# Designing an antibody Fv against acyl-CoA thioester hydrolase YbgC

The target was the bacterial acyl-CoA thioester hydrolase YbgC.

Target sequence: MVYHASYVAFYERARTEMLRHHHFSQQVLLAERVAFVVRKMTLEYYAPARLDDMLEVQTEITSMRGTALVFTQRIVNAENTLLNEAEVLIVCVDPLKMKPRALPKSIVAEFKQ

Starting Fv, numbered sequentially along each chain: VH: QVQLVQSGAEVKKPGSSVKVSCKASGGSSSLLGISWVRQAPGQGLEWMGWINTYNGFTNYAQKFQGRVIITADESSNTAYMELNSLKSEDTAVYYCAKPPSNLFSIGRGPPGGAFAIWGQGTMVTVSS VL: DIVLTQTPLSLPVSLGDQASISCRSSQSLSPRNALLLFHWYLQKPGQSPKLLIYKASNRASGVPDRFSGSGSGTDFTLKISRVEAEDLGVYFCSQGSSSGTITFGAGTKLELK

This is the structural model for those sequences.
């Protein structure tokens, strides 16, 4: 069985890959003085995952407002069974000052519906 | 805003193949989660398959398994659907469709995302 | 693959009427997963389909509040509180399967009496 804290790592990797795929690599973000810090994470455990399971992590930006992003993320198995769901509140900070800052306009424009 | 623009109408003979293109614009990862859906004249919608452009994984409806090939070229932001061994019943409008850019998946199937963005459709007529 | 059964297949109305369209899924999914995979589309004559309701009950951008979706388990309903001329066309439900495929219902034609 997958250790319950491992889902947190799966979700973090998926958010990082989503941003990188949209050309917001860590290098690009740091050059713009942007870092993302998790402020709150809520997980719902519906069913266990096994160590050898082929898992899919689904990631959605469900809200962008001011300095914050909300991600809704899900993990499903090869049978498309929902195993886990998370709501992740992330705050955009200036990594030099360690203070909240506004979301870059480029990020808002890229992910706004 | 992501837009999907498809290649023009085609007339094909039975037994031949068709390859329809779907070009995405208005976003850096605009091809993610492209599905192909067809509609025969006066009929409903029929999902054919899907490609995950992040990892190249494809999934096809059983009806089309072995006849359909869905591919993508990220450098040109273009997805393709090729249907082989055409029959008259393959006469239809072929659509590409995708979920919005705020959705991302690295798995084996569509993440349940709705098709928020549709191409204009490509009429393919199969006749002798 | 799943089967989605829409009723009615044809729904004649007068402008200003209430309309209700049902879609039943043959798929047995968890209640949460069933909602997440279920969507409604409208196709007007000569046009591509347009997303109307996603995840069973959420209106897509630009969709008027006279449209509402509901449902649970295997039974889903789309309601139009006051039909307008721009609402005429064919309504399709869709749902994702446990094997990662997608199925559409046969459609419901909303038309004038």
């Amino acid at each position: 069985m997958v250790y319950h804290a491992s889902y947190v790592a799966f979700y973090e990797r998926a958010r990082t890959e989503m941003l990188r795929h949209h050309h917001f690599s860590q290098q690009v973000l740091l050059a713009e003085r942007v870092a993302f810090v998790v402020r709150k994470m809520t997980l719902e455990y519906y069913a266990p995952a096994r160590l050898d399971d082929m898992l899919e992590v689904q990631t959605e930006i469900t809200s962008m407002r001011g300095t914050a992003l909300v991600f809704t993320q899900r993990i499903v198995n090869a049978e498309n069974t929902l195993l886990n769901e998370a709501e992740v509140l992330i705050v955009c900070v200036d990594p030099l000052k360690m203070k909240p800052r506004a979301l870059p306009k480029s990020i808002v424009a890229e992910f706004k519906q | 805003q992501v837009q999907l623009v498809q290649s023009g109408a085609e007339v094909k003979k039975p037994g031949s193949s068709v390859k329809v293109s779907c070009k995405a614009s208005g976003g850096s990862s605009s091809l993610l989660g492209i599905s192909w859906v067809r509609q025969a004249p006066g009929q409903g919608l029929e999902w054919m398959g899907w490609i995950n452009t992040y990892n190249g994984f494809t999934n096809y409806a059983q009806k089309f398994q072995g006849r359909v090939i869905i591919t993508a070229d990220e450098s040109s932001n273009t997805a393709y659907m090729e249907l082989n061994s055409l029959k008259s019943e393959d006469t239809a409008v072929y659509y590409c469709a995708k979920p919005p850019s705020n959705l991302f998946s690295i798995g084996r199937g569509p993440p349940g995302g709705a098709f928020a963005i549709w191409g204009q459709g490509t009429m393919v007529t199969v006749s002798s | 693959d799943i089967v989605l059964t829409q009723t009615p297949l044809s729904l004649p109305v007068s402008l200003g009427d209430q309309a209700s369209i049902s879609c039943r899924s043959s798929q047995s999914l968890s209640p949460r997963n069933a909602l997440l995979l279920f969507h409604w589309y409208l196709q007007k004559p000569g046009q591509s389909p347009k997303l109307l309701i996603y995840k069973a009950s959420n209106r897509a951008s630009g969709v008027p509040d006279r449209f509402s979706g509901s449902g649970s388990g295997t039974d889903f309903t789309l309601k139009i509180s006051r039909v307008e001329a721009e609402d005429l066309g064919v309504y399709f439900c869709s749902q994702g399967s446990s094997s990662g495929t997608i199925t559409f219902g046969a459609g419901t034609k909303l038309e004038l009496k």

All structures and outcomes here are computed predictions, not experimental measurements.

## Heavy-chain G112E

Heavy-chain G112E weakened predicted binding, so the starting design remained the template. This CDR-H3 glycine had no steady contact with the target, yet with glutamate the complex could not be modelled confidently. The loop may need glycine's flexibility or small size here.

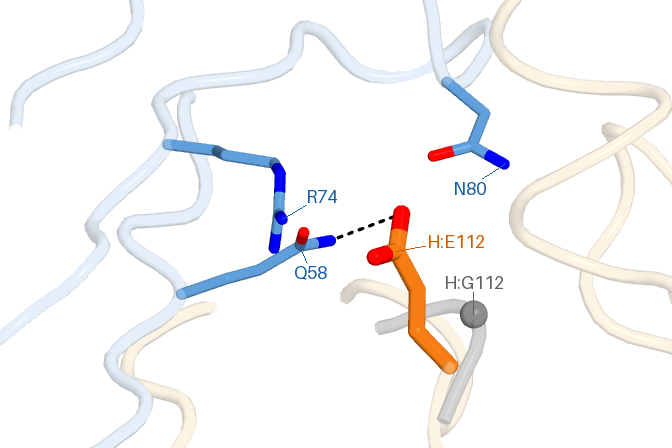
Heavy-chain G112E with target Q58, R74 and N80, showing the old side chain in gray, the new in orange and target residues in blue. Throughout, dashed lines are the polar contacts of just the one model drawn; the text counts only contacts that most of the models share.

## Heavy-chain F104M+R108M+G109R

The CDR-H3 variant F104M+R108M+G109R was a poorer predicted binder. F104 had lain against target helix residues E17, M18 and H21 while hydrogen-bonding, backbone to backbone, with target strand residue T59. Methionine kept all but the E17 contact. M108 packed against target M54, and R109 hydrogen-bonded to target E56 and A78. Losing the broad aromatic face may have outweighed these gains, though no mutation was tested alone.

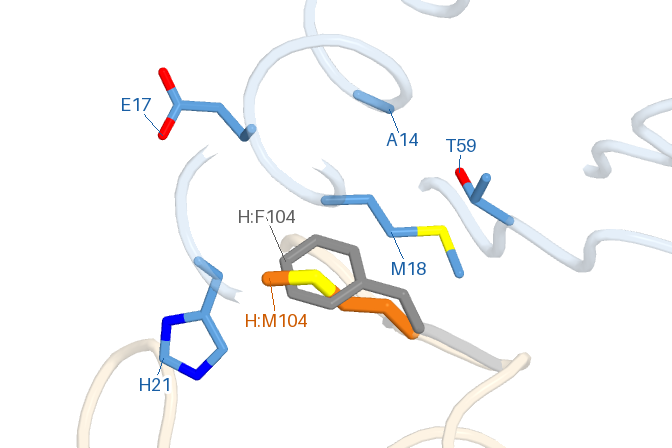
Heavy-chain F104M with target A14, E17, M18, H21 and T59.

## Heavy-chain P100G

P100G in CDR-H3 was predicted to be harmless but no help, and was not kept. Proline had rested against target Q113, whereas glycine made no lasting contact. Apparently neither that contact nor proline's rigidity mattered much.

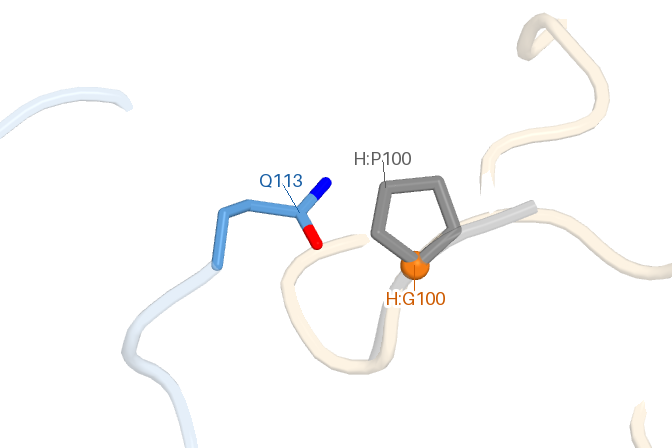
Heavy-chain P100G with target Q113.

## Heavy-chain G107L + light-chain S98N

Predicted binding was much weaker with heavy-chain G107L and light-chain S98N, and no reliable pose emerged. In the template, G107 only grazed target E56, while S98 in CDR-L3 formed a backbone hydrogen bond with target N80. Leucine might have crowded CDR-H3 or restricted its backbone, but the two effects could not be separated.

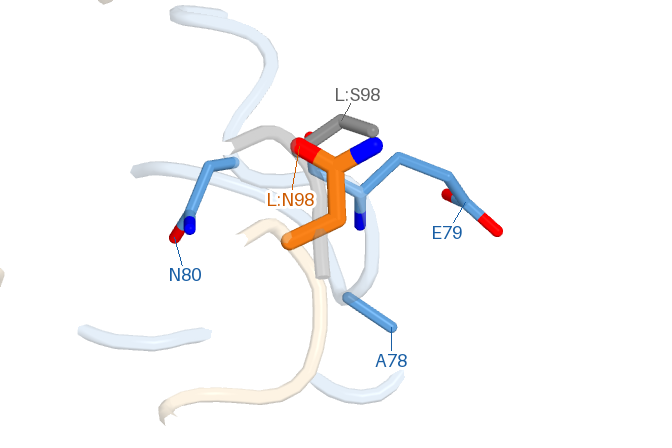
Light-chain S98N with target A78, E79 and N80.

## Heavy-chain S29K+F104L+I106L

S29K+F104L+I106L was computed to be highly unfavorable, leaving the binding mode uncertain. S29 in CDR-H1 had only brushed target H21 and E110, as I106 had target V57. F104 was the only one of these residues with substantial contacts, making the loss of its ring a plausible but unproven cause.

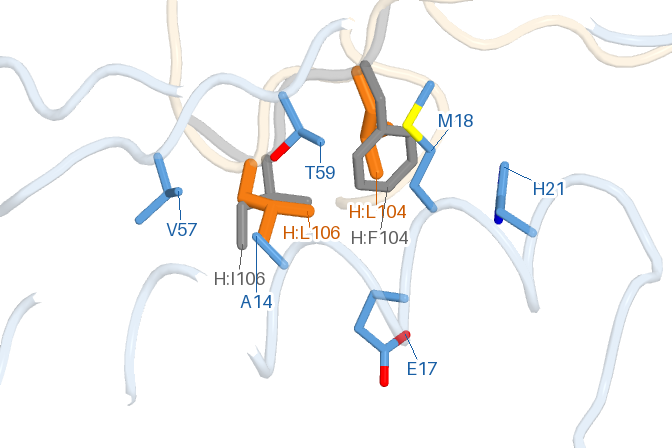
Heavy-chain F104L+I106L with target A14, E17, M18, H21, V57 and T59.

## Heavy-chain F104I+G107D

F104I+G107D was expected to be a far weaker binder, and the model could not place it with confidence. Isoleucine offers less surface than phenylalanine for covering the target helix, and aspartate would bring a negative charge near target E56. Either could have contributed.

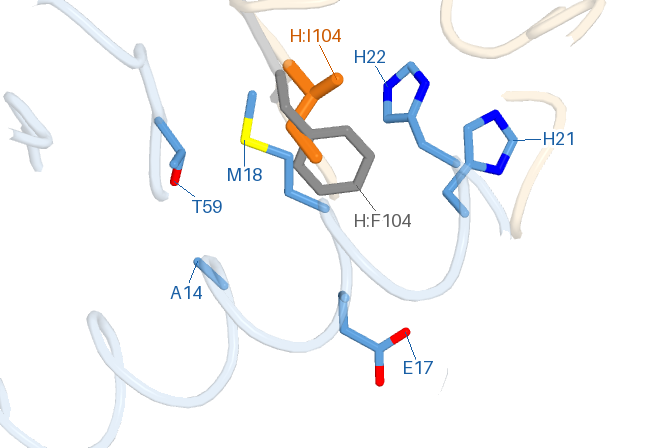
Heavy-chain F104I with target A14, E17, M18, H21, H22 and T59.

## Heavy-chain S29G + light-chain R32L+S98T

Combining heavy-chain S29G with light-chain R32L+S98T was predicted to be harmful. R32 in CDR-L1 had formed a salt bridge with target E85 and packed against L82; leucine kept only the L82 contact. T98 leaned on target E79 and N80, but the backbone hydrogen bonds from light-chain positions 97 and 98 to N80 disappeared. G29 made no steady contact. The lost polar interactions were the likeliest cost.

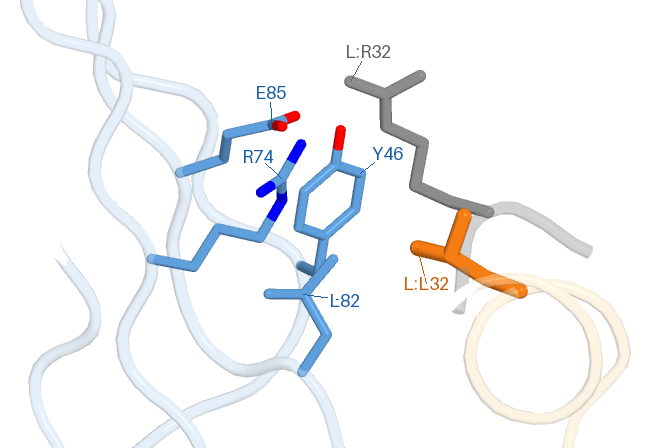
Light-chain R32L with target Y46, R74, L82 and E85.

## Heavy-chain F57Y+A114R

F57Y+A114R made predicted binding much stronger and became the template. Neither original residue had engaged the target, and Y57 in CDR-H2 still did not. R114 in CDR-H3, however, formed a salt bridge with target E60, an acid already paired with light-chain K55. Elsewhere, heavy-chain L32 settled against target H21, and light-chain R32 met target Y46 and escaped the like charge of R74. The salt bridge was the most direct explanation, though an indirect role for Y57 remained possible.

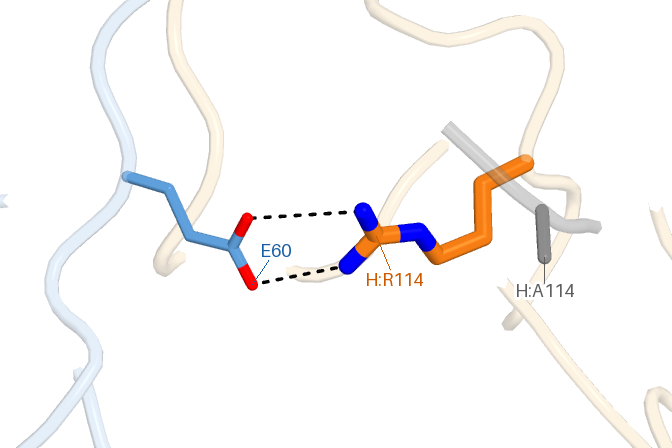
Heavy-chain A114R with target E60.

## Heavy-chain L103H+F104W

The L103H+F104W variant was a much poorer predicted binder. L103 had packed against target E60, which histidine scarcely reached, while tryptophan preserved the contacts of F104. Heavy-chain L32 lost target H21, heavy-chain S101 lost its hydrogen bond to target E110, and light-chain R32 again approached target R74. The contacts pointed more toward histidine than tryptophan, without isolating either.

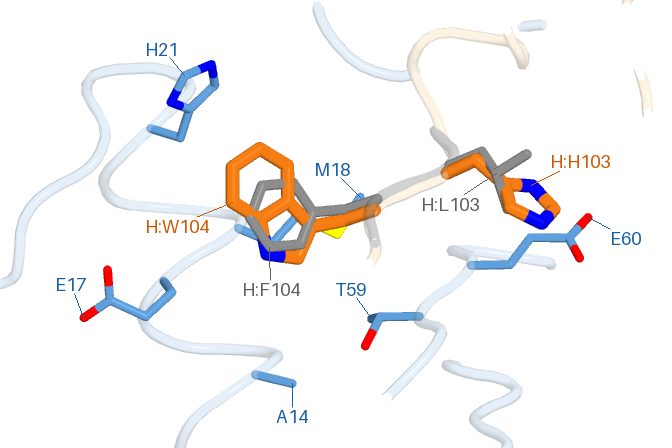
Heavy-chain L103H+F104W with target A14, E17, M18, H21, T59 and E60.

## Heavy-chain F104I + light-chain R32H+L36D

Heavy-chain F104I with light-chain R32H+L36D was computed to be strongly unfavorable. I104 held target M18 and T59 but gave up E17 and H21. H32 lost the salt bridge to target E85, and D36 lost leucine's packing against target R74 without forming a salt bridge in its place. Heavy-chain Y54 also lost its hydrogen bond to target E17. New contacts elsewhere apparently could not offset losses in both chains.

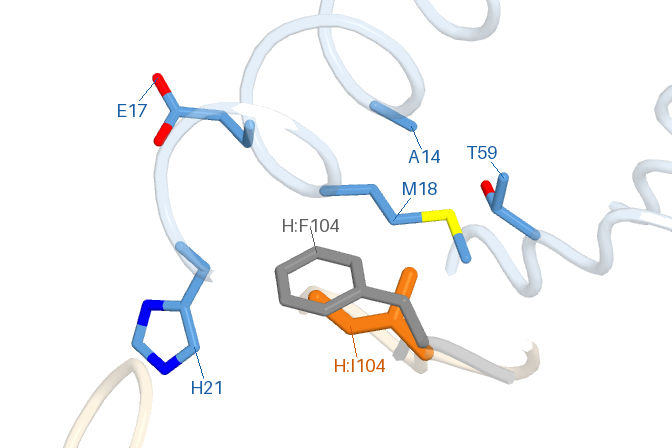
Heavy-chain F104I with target A14, E17, M18, H21 and T59.

## Heavy-chain G107D+R108G

Predicted binding fell sharply with G107D+R108G. Both positions had only marginal contact with target E56 before and after, and heavy-chain L32 slipped off target H21, which hardly explained so large an effect. Adding an acid and removing a base beside E56 may have been electrostatically costly, or moving the glycine may have reshaped the loop.

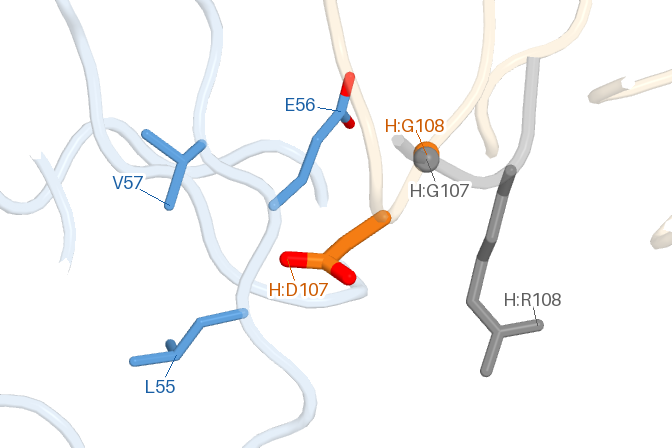
Heavy-chain G107D+R108G with target L55, E56 and V57.

## Heavy-chain F104Y+S105P+R108N

F104Y+S105P+R108N was predicted to be very harmful. Tyrosine retained the contacts of F104, and N108 was as peripheral as the arginine had been. S105 had hydrogen-bonded to target E56 and packed against E56 and Q58; proline kept only the E56 packing. With neither a hydroxyl nor a backbone NH, proline probably suited this strand-side position poorly, although the other mutations may have shared the blame.

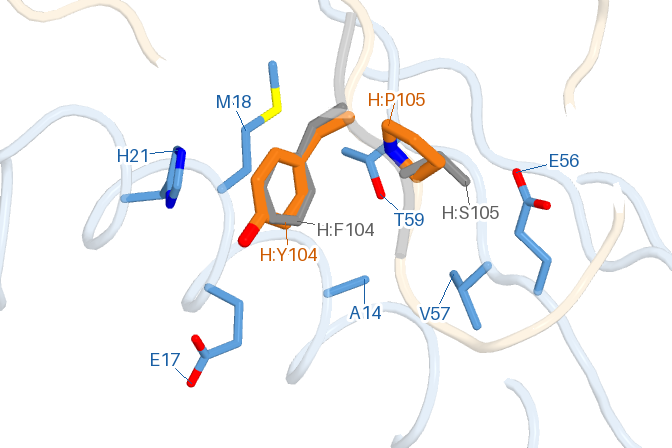
Heavy-chain F104Y+S105P with target A14, E17, M18, H21, E56, V57 and T59.

## Heavy-chain S30T+N102I + light-chain S61N

Heavy-chain S30T+N102I with light-chain S61N gave a poorer predicted binder. N102 had hydrogen-bonded to the backbone of target I61 through both its backbone and its side chain. Isoleucine kept the backbone bond and packed against target I61, F111 and Q113. T30 likewise traded a hydrogen bond to target H21 for packing, while light-chain position 61 stayed at the fringe of target Q113. Added packing seemingly did not repay the lost hydrogen bonds.

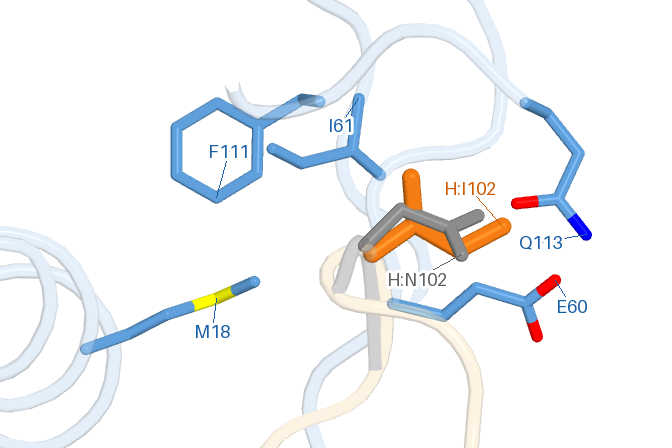
Heavy-chain N102I with target M18, E60, I61, F111 and Q113.

## Heavy-chain L103I+F104I

With L103I+F104I, predicted binding was far weaker and no dependable pose was found. The original pair had packed against target E60 and the helix carrying E17, M18 and H21. Adjacent beta-branched side chains may have fitted this surface badly, and the aromatic ring was again missing.

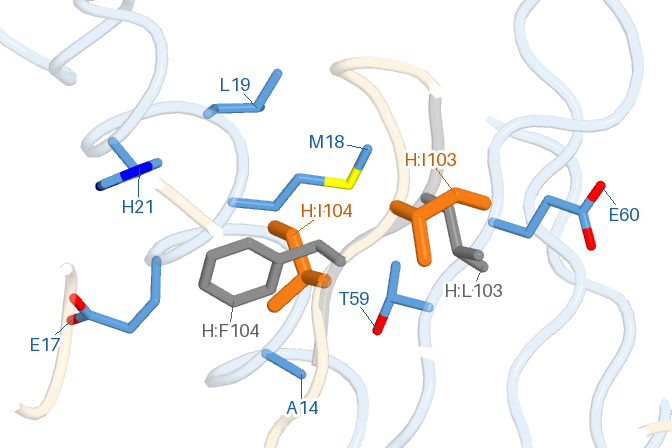
Heavy-chain L103I+F104I, overlaid on the template's pose, with target A14, E17, M18, L19, H21, T59 and E60.

## Light-chain G96L

G96L in CDR-L3 was predicted to be helpful and was carried into the template. Neither glycine nor leucine made steady target contact, and light-chain R32 and S97 actually lost their contacts with target Y46 and N80, respectively. The contacts therefore did not explain the gain; leucine may have steadied the Fv's own loops.

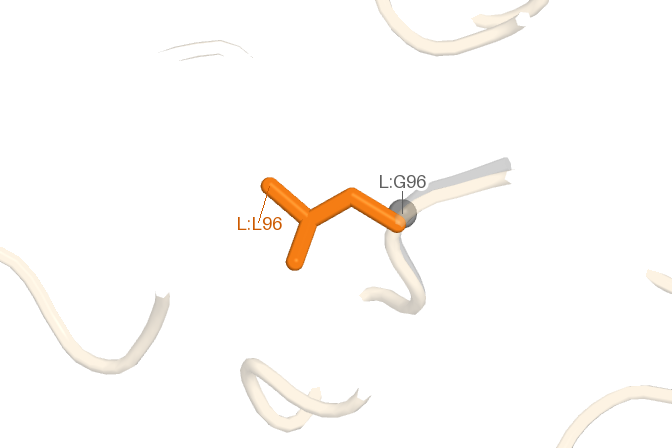
Light-chain G96L, with no target residue close enough to be drawn.

## Heavy-chain S28L+F104W + light-chain R32K

Heavy-chain S28L+F104W with light-chain R32K was expected to be a stronger binder and became the template. S28 had by then only skimmed target E110; leucine packed against target H23, F24 and E110, with backbone hydrogen bonds to H23 and E110. W104 kept the phenylalanine's contacts and added packing on target T59. K32 preserved the target L82 contact and E85 salt bridge and gained a hydrogen bond to Y46.

No mutation could take sole credit, but tryptophan was evidently acceptable in this setting, with L103 intact.

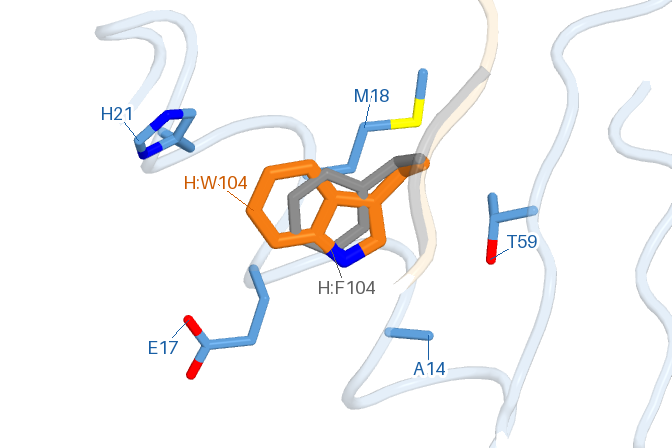
Heavy-chain F104W with target A14, E17, M18, H21 and T59.

## Light-chain K32R

The reversion K32R left predicted binding essentially unchanged and was not adopted. Arginine kept the salt bridge to target E85, though it lost Y46 and L82 and sat near the positive R74. Either base seemed adequate, suggesting that the preceding gain came mainly from the heavy-chain mutations.

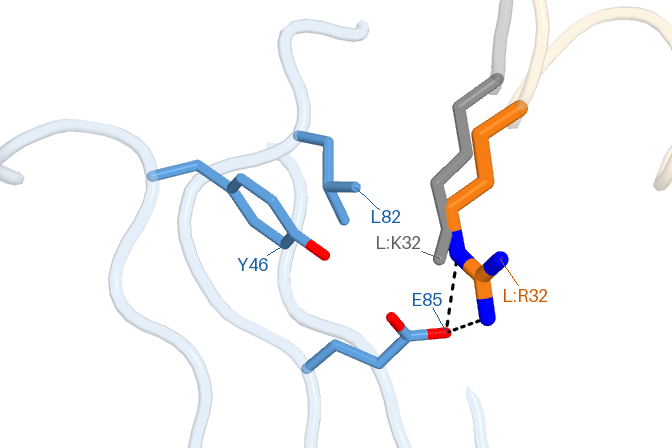
Light-chain K32R with target Y46, L82 and E85.

## The final design and what the target favors

The best design carried heavy-chain S28L+F57Y+F104W+A114R and light-chain R32K+G96L. It was a far better predicted binder than the start, with a confidently modelled interface.

Final sequence: VH: QVQLVQSGAEVKKPGSSVKVSCKASGGLSSLLGISWVRQAPGQGLEWMGWINTYNGYTNYAQKFQGRVIITADESSNTAYMELNSLKSEDTAVYYCAKPPSNLWSIGRGPPGGRFAIWGQGTMVTVSS VL: DIVLTQTPLSLPVSLGDQASISCRSSQSLSPKNALLLFHWYLQKPGQSPKLLIYKASNRASGVPDRFSGSGSGTDFTLKISRVEAEDLGVYFCSQLSSSGTITFGAGTKLELK

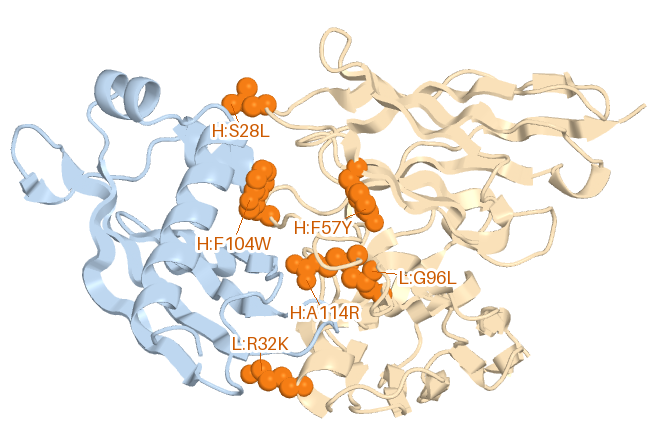
The final complex, with the target in pale blue, the Fv in pale orange and side chains that differ from the start as orange spheres.

The predictions favored a CDR-H3 that hydrogen-bonds to the target backbone at T59 and I61 while laying phenylalanine or tryptophan at heavy-chain 104 against target E17, M18 and H21. Around that ring they favored heavy-chain N102 for its side-chain hydrogen bond, L103 for packing on target E60, and S105 for bonding to target E56.

The target's acids were best met by bases: heavy-chain R114 and light-chain K55 at E60, and lysine or arginine at light-chain 32 for E85. Leucine appeared to suit heavy-chain 28, beside target H23 and F24, and light-chain 36, against target R74. Leucine at light-chain 96 helped without direct contact.

The predictions disfavored variants with a nonaromatic residue at heavy-chain 104, no base at light-chain 32, or packing in place of hydrogen bonds, although these lessons came from combined mutations. They also argued against replacing heavy-chain G107, R108 or G112, or bringing an acid near target E56.